Interviewer: The target is protein-glutamine glutaminase from Massilia, possibly a single domain of it: MNTHSMNHTSHVLTGQMQIGQGEQVLTALLGSCVGIGIIWRKQRRCGLAHCFLPEGIETGEDSARYVSAAVPRLLAAMGVRREQYDEVDVVIAGGARMLNLRTHDGAVGARNIAAARSQISLRGLQVAFQDVGGSQGRRLSIDCDRQTFSVVRIQSAQREQMVAA

The starting nanobody, numbered sequentially along its chain, is: QVQLVESGGGVVQAGGSLRLSCAASGSISNIYRMAWYRQAPGNVRRLVAAIRTGNGRTNYEDSVRGRFTISRDNAENTVSLQMNSLKPEDTAIYYCNVNSLLPSQGASEESWGQGTQVTVSS

In silico complex, binder last:
Amino acid sequence: MNTHSMNHTSHVLTGQMQIGQGEQVLTALLGSCVGIGIIWRKQRRCGLAHCFLPEGIETGEDSARYVSAAVPRLLAAMGVRREQYDEVDVVIAGGARMLNLRTHDGAVGARNIAAARSQISLRGLQVAFQDVGGSQGRRLSIDCDRQTFSVVRIQSAQREQMVAA
Amino acid sequence: QVQLVESGGGVVQAGGSLRLSCAASGSISNIYRMAWYRQAPGNVRRLVAAIRTGNGRTNYEDSVRGRFTISRDNAENTVSLQMNSLKPEDTAIYYCNVNSLLPSQGASEESWGQGTQVTVSS
């Protein structure tokens, strides 16, 4: 079955998180949002959270609006206990300044990045790769079967489509 | 691409020791994790031990903690698994595994060896 199956791509939309295993690929298009990917090699399980605000209280089962809540919730949803935190790899992407706005919450991308780094550091999690900040959108993909990731930067034309989120 | 060659498997009596070695070659400068997995007959492949190249942190399956030691030789790009106090349930094919970055692509890659048989007789 697995050798003949196509990978199933699941798009993790803004404010959502998803868990993957087997022949799944989790993907997110990221502007000022931050994508937090977790790969658990021991169980060959993965997770992806697509957060748009740095801090807040989260209540929905698949909800990942706030970075501060998303990290512990994603770990718990993947079944990673505290003593297993050294078993996962983290990938961080996004947090760009998509519009050059300086009059209000134009730095939300930077604050999302800071919140992600804080939550990861607090738990002693290892960051395998990060591609954050700047002005380019990204696509973060996690291949759960191969236990690999990719972060592809998005050209200006595709960036316009991402801002509509 | 990373190529992996395992060695050191064999037959040993319960209570004995073996040392597995895995030599990595090819595009090795961006390896960030090296590991050993094992697969017993009729079972899925499971992690045994892993080591991170950046900070040397290790993790182990509970059943081998205290008996097995993973280590890395920086000069030879090898990862070894010292297996002490071996038990019949440690009998399996042991596979070397490596995770690498592909820096120009912003991506990662996973590589596997062909496996080496370890048989622990009672």
């Amino acid at each position: 079955m697995n050798t003949h199956s196509m990978n199933h791509t699941s798009h993790v939309l803004t404010g959502q998180m998803q868990i993957g295993q087997g022949e799944q690929v989790l993907t997110a298009l990221l502007g000022s949002c931050v994508g937090i990917g977790i790969i658990w090699r021991k169980q060959r399980r993965c997770g992806l959270a697509h957060c748009f605000l740095p801090e807040g209280i989260e209540t929905g089962e698949d909800s990942a609006r706030y970075v501060s809540a998303a990290v512990p919730r994603l770990l718990a949803a993947m079944g990673v206990r505290r003593e297993q935190y050294d078993e996962v790899d983290v990938v961080i992407a996004g947090g760009a300044r998509m519009l050059n706005l300086r009059t209000h919450d134009g730095a939300v991308g930077a604050r999302n990045i800071a919140a992600a780094r804080s939550q990861i550091s607090l738990r002693g999690l290892q960051v395998a790769f990060q591609d954050v900040g700047g002005s380019q959108g990204r696509r973060l993909s996690i291949d759960c079967d191969r236990q690999t990731f990719s972060v592809v930067r998005i050209q200006s034309a595709q960036r316009e489509q991402m801002v509509a989120a | 691409q990373v190529q992996l060659v395992e060695s050191g498997g064999g037959v040993v009596q319960a209570g004995g020791s073996l040392r597995l070695s895995c030599a990595a070659s090819g595009s090795i400068s961006n390896i960030y994790r090296m590991a050993w997995y094992r697969q017993a007959p009729g079972n899925v492949r499971r992690l045994v031990a892993a080591i991170r190249t950046g900070n040397g942190r290790t993790n182990y399956e509970d059943s081998v903690r205290g008996r097995f030691t993973i280590s890395r030789d920086n000069a030879e790009n090898t990862v070894s698994l010292q297996m002490n106090s071996l038990k019949p349930e440690d009998t399996a094919i042991y596979y070397c595994n490596v995770n690498s970055l592909l820096p120009s692509q912003g991506a990662s890659e996973e590589s596997w060896g062909q496996g080496t048989q370890v048989t622990v007789s009672s």

Designer: Every structure and binding outcome here comes from a prediction model, not from measurement.

Interviewer: The first trial changes binder Tyr32 to Trp, Thr58 to Arg and Glu110 to Ser. What do the original residues touch?

Designer: Tyr32 in CDR1 hydrogen-bonds to target Arg41 and rests on Ala128, Thr58 in CDR2 grazes target Asp86, and Glu110 in CDR3 forms a salt bridge with target Arg44. Computed binding goes down sharply. No reliable complex emerges, so the cause is unclear, and the starting design remains the parent sequence.

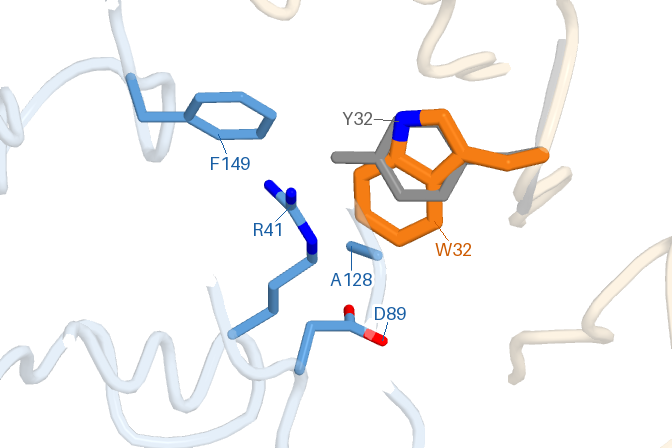
Tyr32 to Trp near target Arg41, Asp89 and Ala128, with the old side chain gray, the new one orange and target residues blue. Here and below, any dashes link polar atoms that lie close in one sampled model; the discussion ignores those that don't recur across predictions.

Interviewer: What about Arg33 to Asn with Ser108 to Val?

Designer: Arg33 in CDR1 lies against target Arg41 despite their like charges. Ser108 in CDR3 touches target Phe149 and hydrogen-bonds to its backbone. The pair ranks far lower and is dropped. The model cannot place it convincingly; losing the serine hydroxyl may contribute.

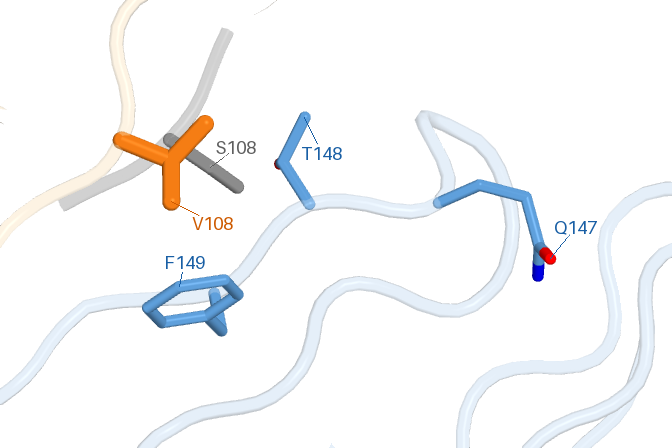
Ser108 to Val beside target Gln147, Thr148 and Phe149.

Interviewer: And Ile28 to Thr, Thr53 to Val and Gly106 to Arg?

Designer: The first two make no lasting target contact, while Gly106 in CDR3 pairs its backbone with target Val151. This comes out ahead in the prediction and becomes the parent sequence. Arg106 keeps that pairing, lies across target Phe129, Val151 and Arg153, and forms a salt bridge with Asp131. A long side chain covering this strand surface plausibly outweighs repulsion from Arg153, though the change is not isolated.

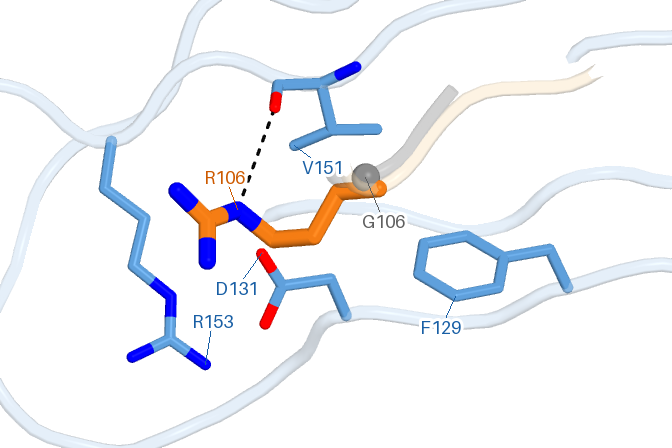
Gly106 to Arg among target Phe129, Asp131, Val151 and Arg153.

Interviewer: How do Arg52 to Leu, Arg106 to Gly and Ala107 to Val fare?

Designer: Arg52 in CDR2 hydrogen-bonds to the backbone of target Asp86 and Val88 and pairs with Asp89. Arg106 covers the patch around target Val151, and Ala107 touches target Ser150. Predicted affinity is much lower, with no dependable pose, so the parent stays. The starting design docks with Gly106, which suggests the other changes contribute; leucine cannot make arginine's polar bonds.

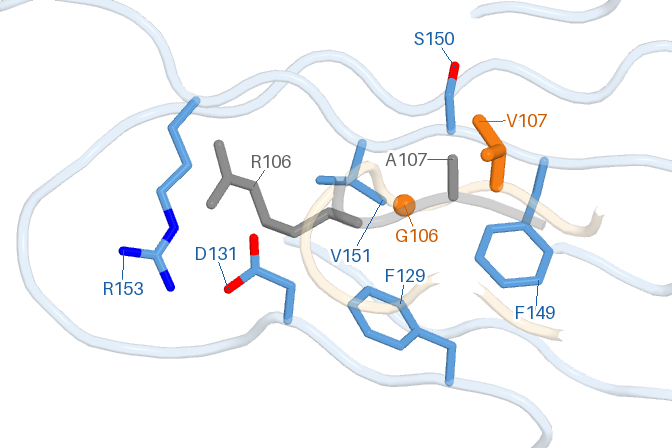
Arg106 to Gly and Ala107 to Val, overlaid on the parent's pose near target Asp131, Ser150 and Val151.

Interviewer: What happens with Ser100 to Thr and Ala107 to Ser?

Designer: Both are in CDR3, where Ser100 has no stable contact and Ala107 meets target Ser150. The predicted effect is positive, and both are carried forward. Ser107 still touches Ser150 and Thr100 gains no partner, so the contacts do not explain the gain.

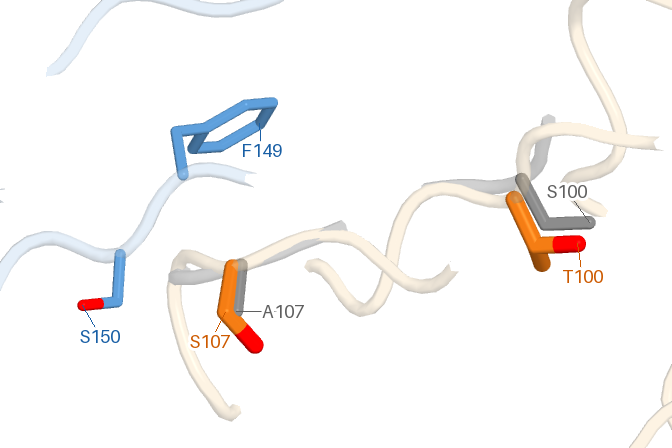
Ala107 to Ser and Ser100 to Thr, with target Phe149 and Ser150.

Interviewer: Take Leu101 to Ile, Arg106 to Lys and Ser108 to Met.

Designer: Leu101 in CDR3 and Ser108 both meet target Phe149, and Arg106 binds target Val151 and Asp131. The variant ranks lower and is set aside. Ile101 adds target Phe129, but Lys106 lacks the salt bridge, and positions 106 and 108 each keep only their backbone-to-backbone hydrogen bond. Binder Glu110 also loses target Arg44. The thinner polar network may be the cost.

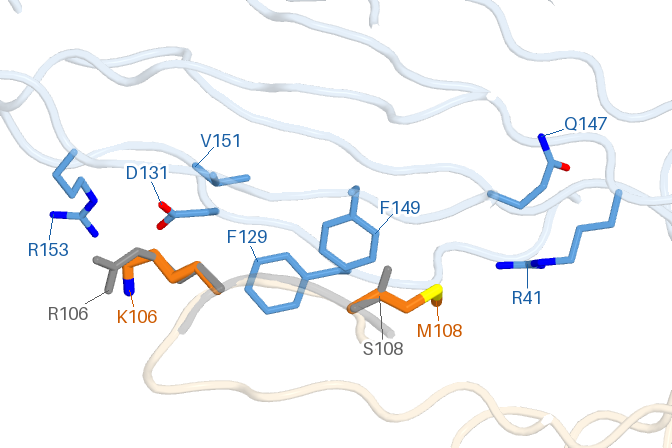
Arg106 to Lys and Ser108 to Met near target Asp131, Phe149 and Val151.

Interviewer: Suppose Leu101 to Ile comes with Asn30 to Gly instead.

Designer: Leu101 rests on target Phe149, and Asn30 in CDR1 has no regular partner. Computed binding is essentially unchanged, so the parent stands. Ile101 touches target Ala128 as well as Phe149, suggesting that either branched hydrophobic residue fits.

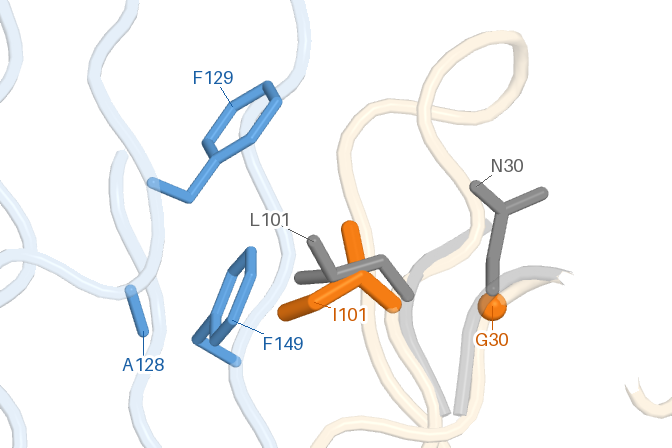
Leu101 to Ile and Asn30 to Gly, with target Ala128, Phe129 and Phe149.

Interviewer: How about Asn99 to Tyr, Leu101 to Ile and Glu110 to Thr?

Designer: Asn99 in CDR3 touches target Arg41, Leu101 meets Phe149, and Glu110 pairs with Arg44. Computed binding goes up, and all three enter the parent sequence. Tyr99 lies against target Arg41, Gln147 and Thr148, hydrogen-bonding to Arg41 and the Gln147 backbone. Binder Tyr32 switches its hydrogen bond to target Asp89, and Thr110 gives up the salt bridge. Since Ile101 looks neutral in the previous trial, tyrosine's reach is a likely contributor, though not separable from Thr110.

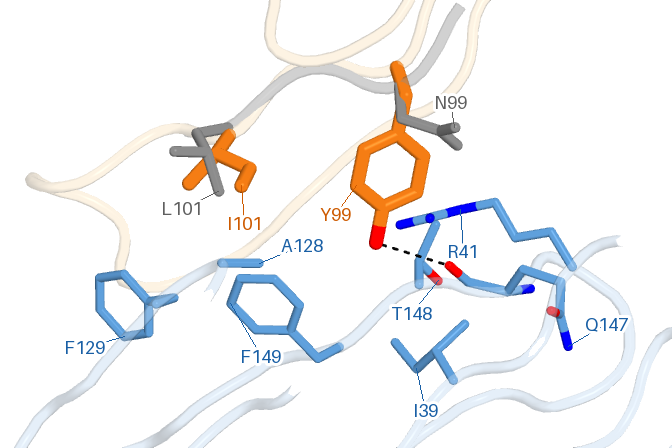
Asn99 to Tyr and Leu101 to Ile near target Arg41, Ala128, Gln147 and Phe149.

Interviewer: What does the model make of Tyr99 to Lys, Ser107 to Asn and Ser108 to Gly?

Designer: Tyr99 links target Arg41 and Gln147, while the serines lie along target Ser150 and Phe149. The predicted effect is strongly negative, and none is kept. There is no trustworthy pose to inspect, but lysine could repel Arg41, and glycine could loosen the strand pairing.

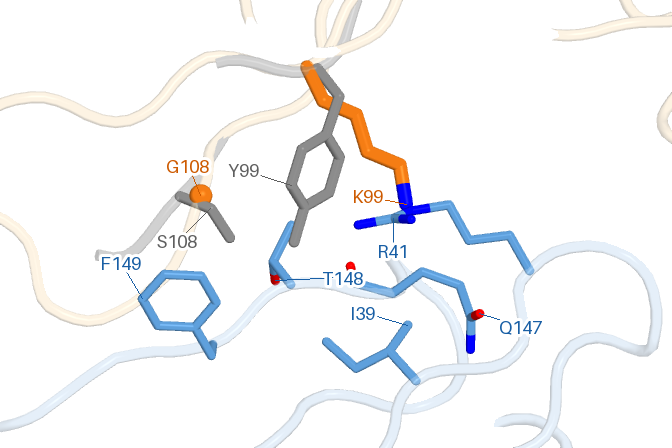
Tyr99 to Lys and Ser108 to Gly, overlaid on the parent's pose near target Arg41, Gln147 and Phe149.

Interviewer: And Tyr32 to Lys, Asn55 to Gly and Asn59 to Ile?

Designer: Tyr32 contacts target Asp89 and Ala128. In CDR2, Asn55 brushes target Gln126 and Asn59 rests on Glu87. This comes out behind in the prediction and is discarded. Ile59 still meets Glu87, but Lys32 and Gly55 hold no contact, and binder Tyr99 loses target Gln147. Lysine's charge apparently cannot replace the tyrosine ring.

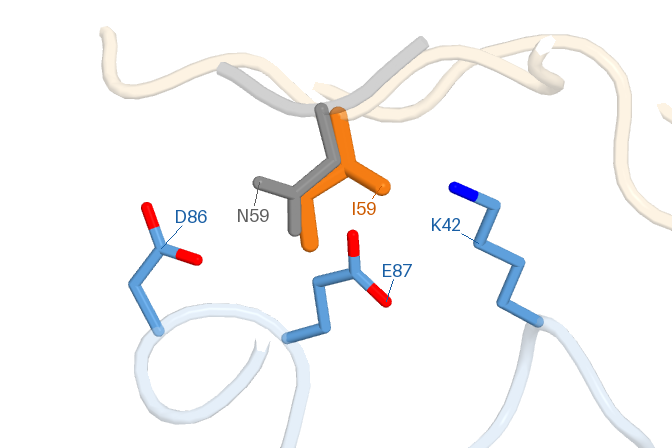
Asn59 to Ile beside target Lys42, Asp86 and Glu87.

Interviewer: Where do Arg33 to Ile and Ser108 to Asp lead?

Designer: Arg33 sits against target Arg41, and Ser108 bonds to the Phe149 backbone. Predicted affinity is far lower, so the parent is retained. The nanobody lands elsewhere, with Ile33 on target Leu122 and Arg123 and Asp108 forming a salt bridge to Arg123. At least one of the old residues probably supports the original pose.

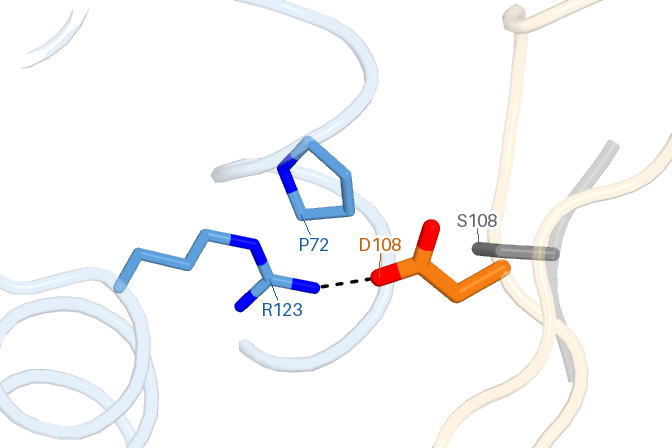
Ser108 to Asp near target Pro72 and Arg123, with the parent overlaid on the variant's pose.

Interviewer: What about Asn59 to Val and Glu109 to Tyr?

Designer: Asn59 touches target Glu87, and Glu109 in CDR3 only skims target Thr148. The pair ranks about level with the parent and is not adopted. Both replacements make the same contacts as before, so these positions seem tolerant.

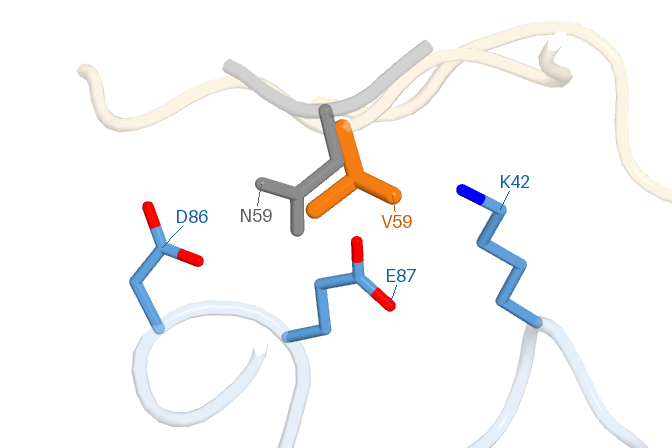
Asn59 to Val next to target Lys42, Asp86 and Glu87.

Interviewer: Consider Tyr99 to Arg, Arg106 to Ile and Glu109 to Ser.

Designer: Tyr99 bonds to target Arg41 and Gln147, Arg106 spans target Phe129, Asp131, Val151 and Arg153, and Glu109 grazes Thr148. Computed binding goes down steeply, and the changes are dropped. No credible complex forms in the model. Replacing two well-connected residues at once is the likely cause.

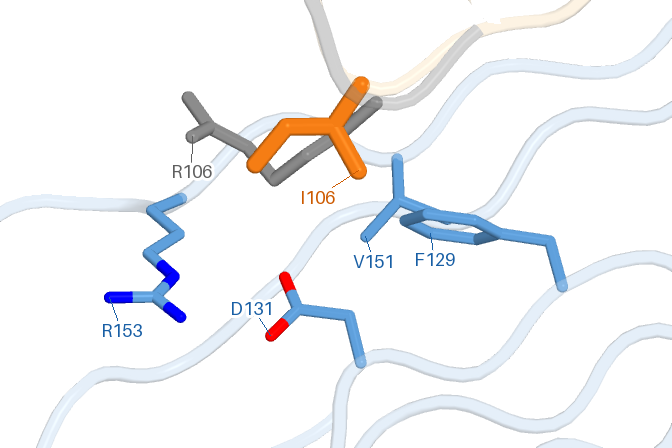
Arg106 to Ile with target Phe129, Asp131, Val151 and Arg153.

Interviewer: How do Tyr32 to His, Asn59 to Lys and Ile101 to Trp compare?

Designer: Tyr32 bonds to target Asp89, Asn59 meets Glu87, and Ile101 touches Ala128 and Phe149. They rank much lower, leaving the parent in place. Lys59 gains a salt bridge to target Asp86, but His32 loses contact, Trp101 misses Phe149, and binder Arg52 loses its hydrogen bonds to the target backbone. Tryptophan's bulk may unsettle the fit.

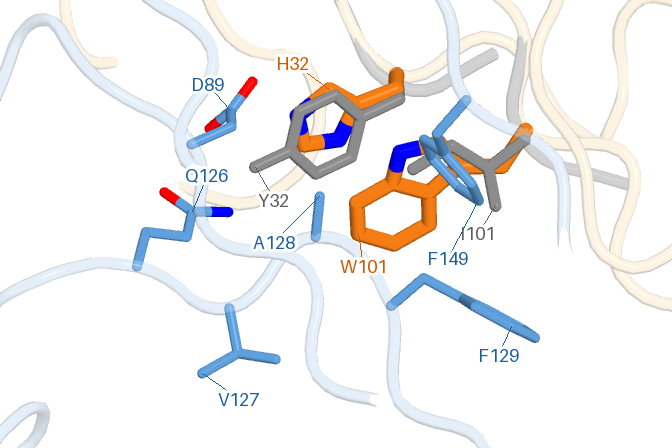
Ile101 to Trp and Tyr32 to His near target Asp89, Ala128 and Phe149.

Interviewer: And Tyr32 to Leu, Tyr99 to Asp and Arg106 to Ile?

Designer: The tyrosines bond to target Asp89 and Arg41 respectively, and Arg106 covers the Val151 patch. The variant comes out far behind in the prediction and is not kept. Asp99 forms a salt bridge with target Arg41 but reaches neither Gln147 nor Thr148. Leu32 hardly meets the target, and Ile106 retains only Phe129 and the Val151 backbone bond. One charge pair seemingly cannot repay so much lost contact.

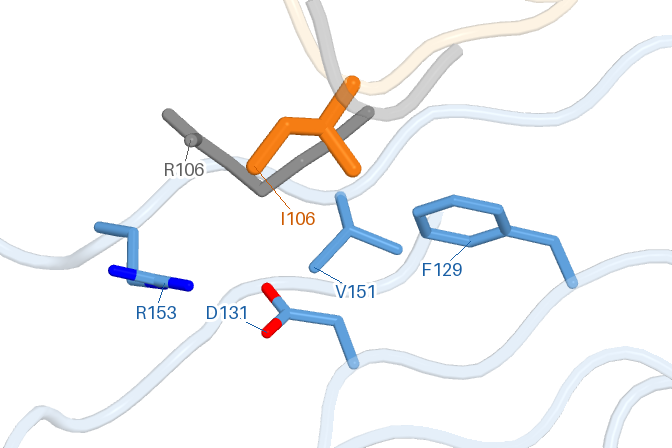
Arg106 to Ile against target Phe129, Asp131, Val151 and Arg153.

Interviewer: What follows from Asn59 to Tyr with Tyr99 to Ala?

Designer: Asn59 rests on target Glu87, and Tyr99 spans Arg41, Gln147 and Thr148. Predicted affinity is lower, so the parent holds. Tyr59 adds target Lys42, but Ala99 scarcely reaches Arg41, and binder Tyr32 swings back from Asp89 to Arg41. The missing ring at 99 is the more likely cause.

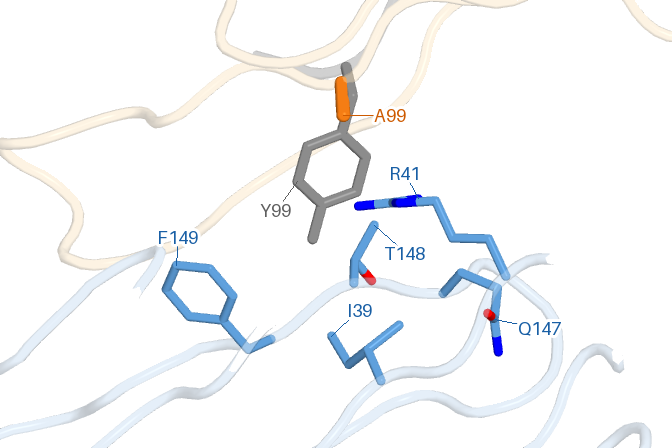
Tyr99 to Ala near target Arg41, Gln147 and Thr148.

Interviewer: What about Tyr99 to Glu, Ile101 to Met and Gln105 to Trp?

Designer: Tyr99 holds target Arg41 and Gln147, Ile101 meets Ala128 and Phe149, and Gln105 in CDR3 brushes Val151. The predicted effect is large and negative, and these changes are dropped. The pose shifts: Met101 keeps both partners, but Glu99 has none, and Trp105 pairs with the target Phe149 backbone. That is Ser108's role in the parent, so the loop may have slipped out of register.

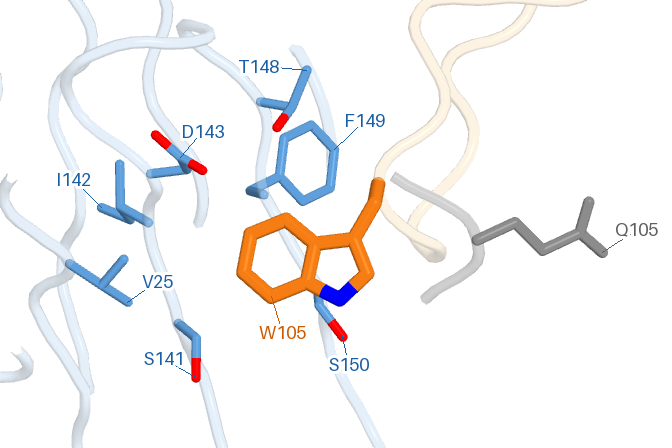
Gln105 to Trp near target Ser141, Asp143, Phe149 and Ser150, with the parent overlaid on the variant's pose.

Interviewer: Which design is best overall?

Designer: The parent sequence from the eighth trial, with a confidently modelled interface and far higher predicted affinity than the start. It carries Thr28, Val53, Tyr99, Thr100, Ile101, Arg106, Ser107 and Thr110.

Its sequence is: QVQLVESGGGVVQAGGSLRLSCAASGSTSNIYRMAWYRQAPGNVRRLVAAIRVGNGRTNYEDSVRGRFTISRDNAENTVSLQMNSLKPEDTAIYYCNVYTILPSQRSSETSWGQGTQVTVSS

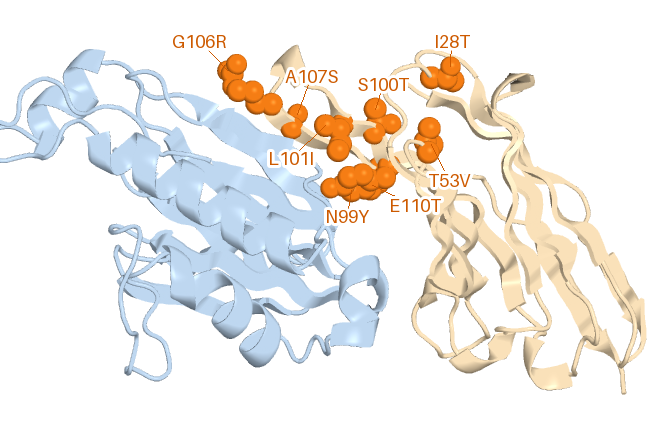
The final complex, with the target pale blue, the binder pale orange and side chains that differ from the start as orange spheres.

Interviewer: What does this target want from a binder?

Designer: The predictions favor a CDR3 that pairs with the target strand at Phe149 and Val151, using a small serine at binder position 108 and a long arginine at 106. They favor tyrosine at 99, linking target Arg41 to Gln147, and leucine or isoleucine at 101 against target Phe149. Beyond CDR3, binder Tyr32 and Arg52 engage target Asp89, Arg33 lies on target Arg41, and the framework meets target Lys42. Binder positions 59 and 109 appear more forgiving.

The predictions disfavor designs with a charged or tiny residue at 99, tryptophan at 101, a shorter side chain at 106, or replacements for Tyr32, Arg33, Arg52 or Ser108. Every trial combines changes, so these preferences are inferences. Still, no new salt bridge rescues a variant that gives up established packing and hydrogen bonds.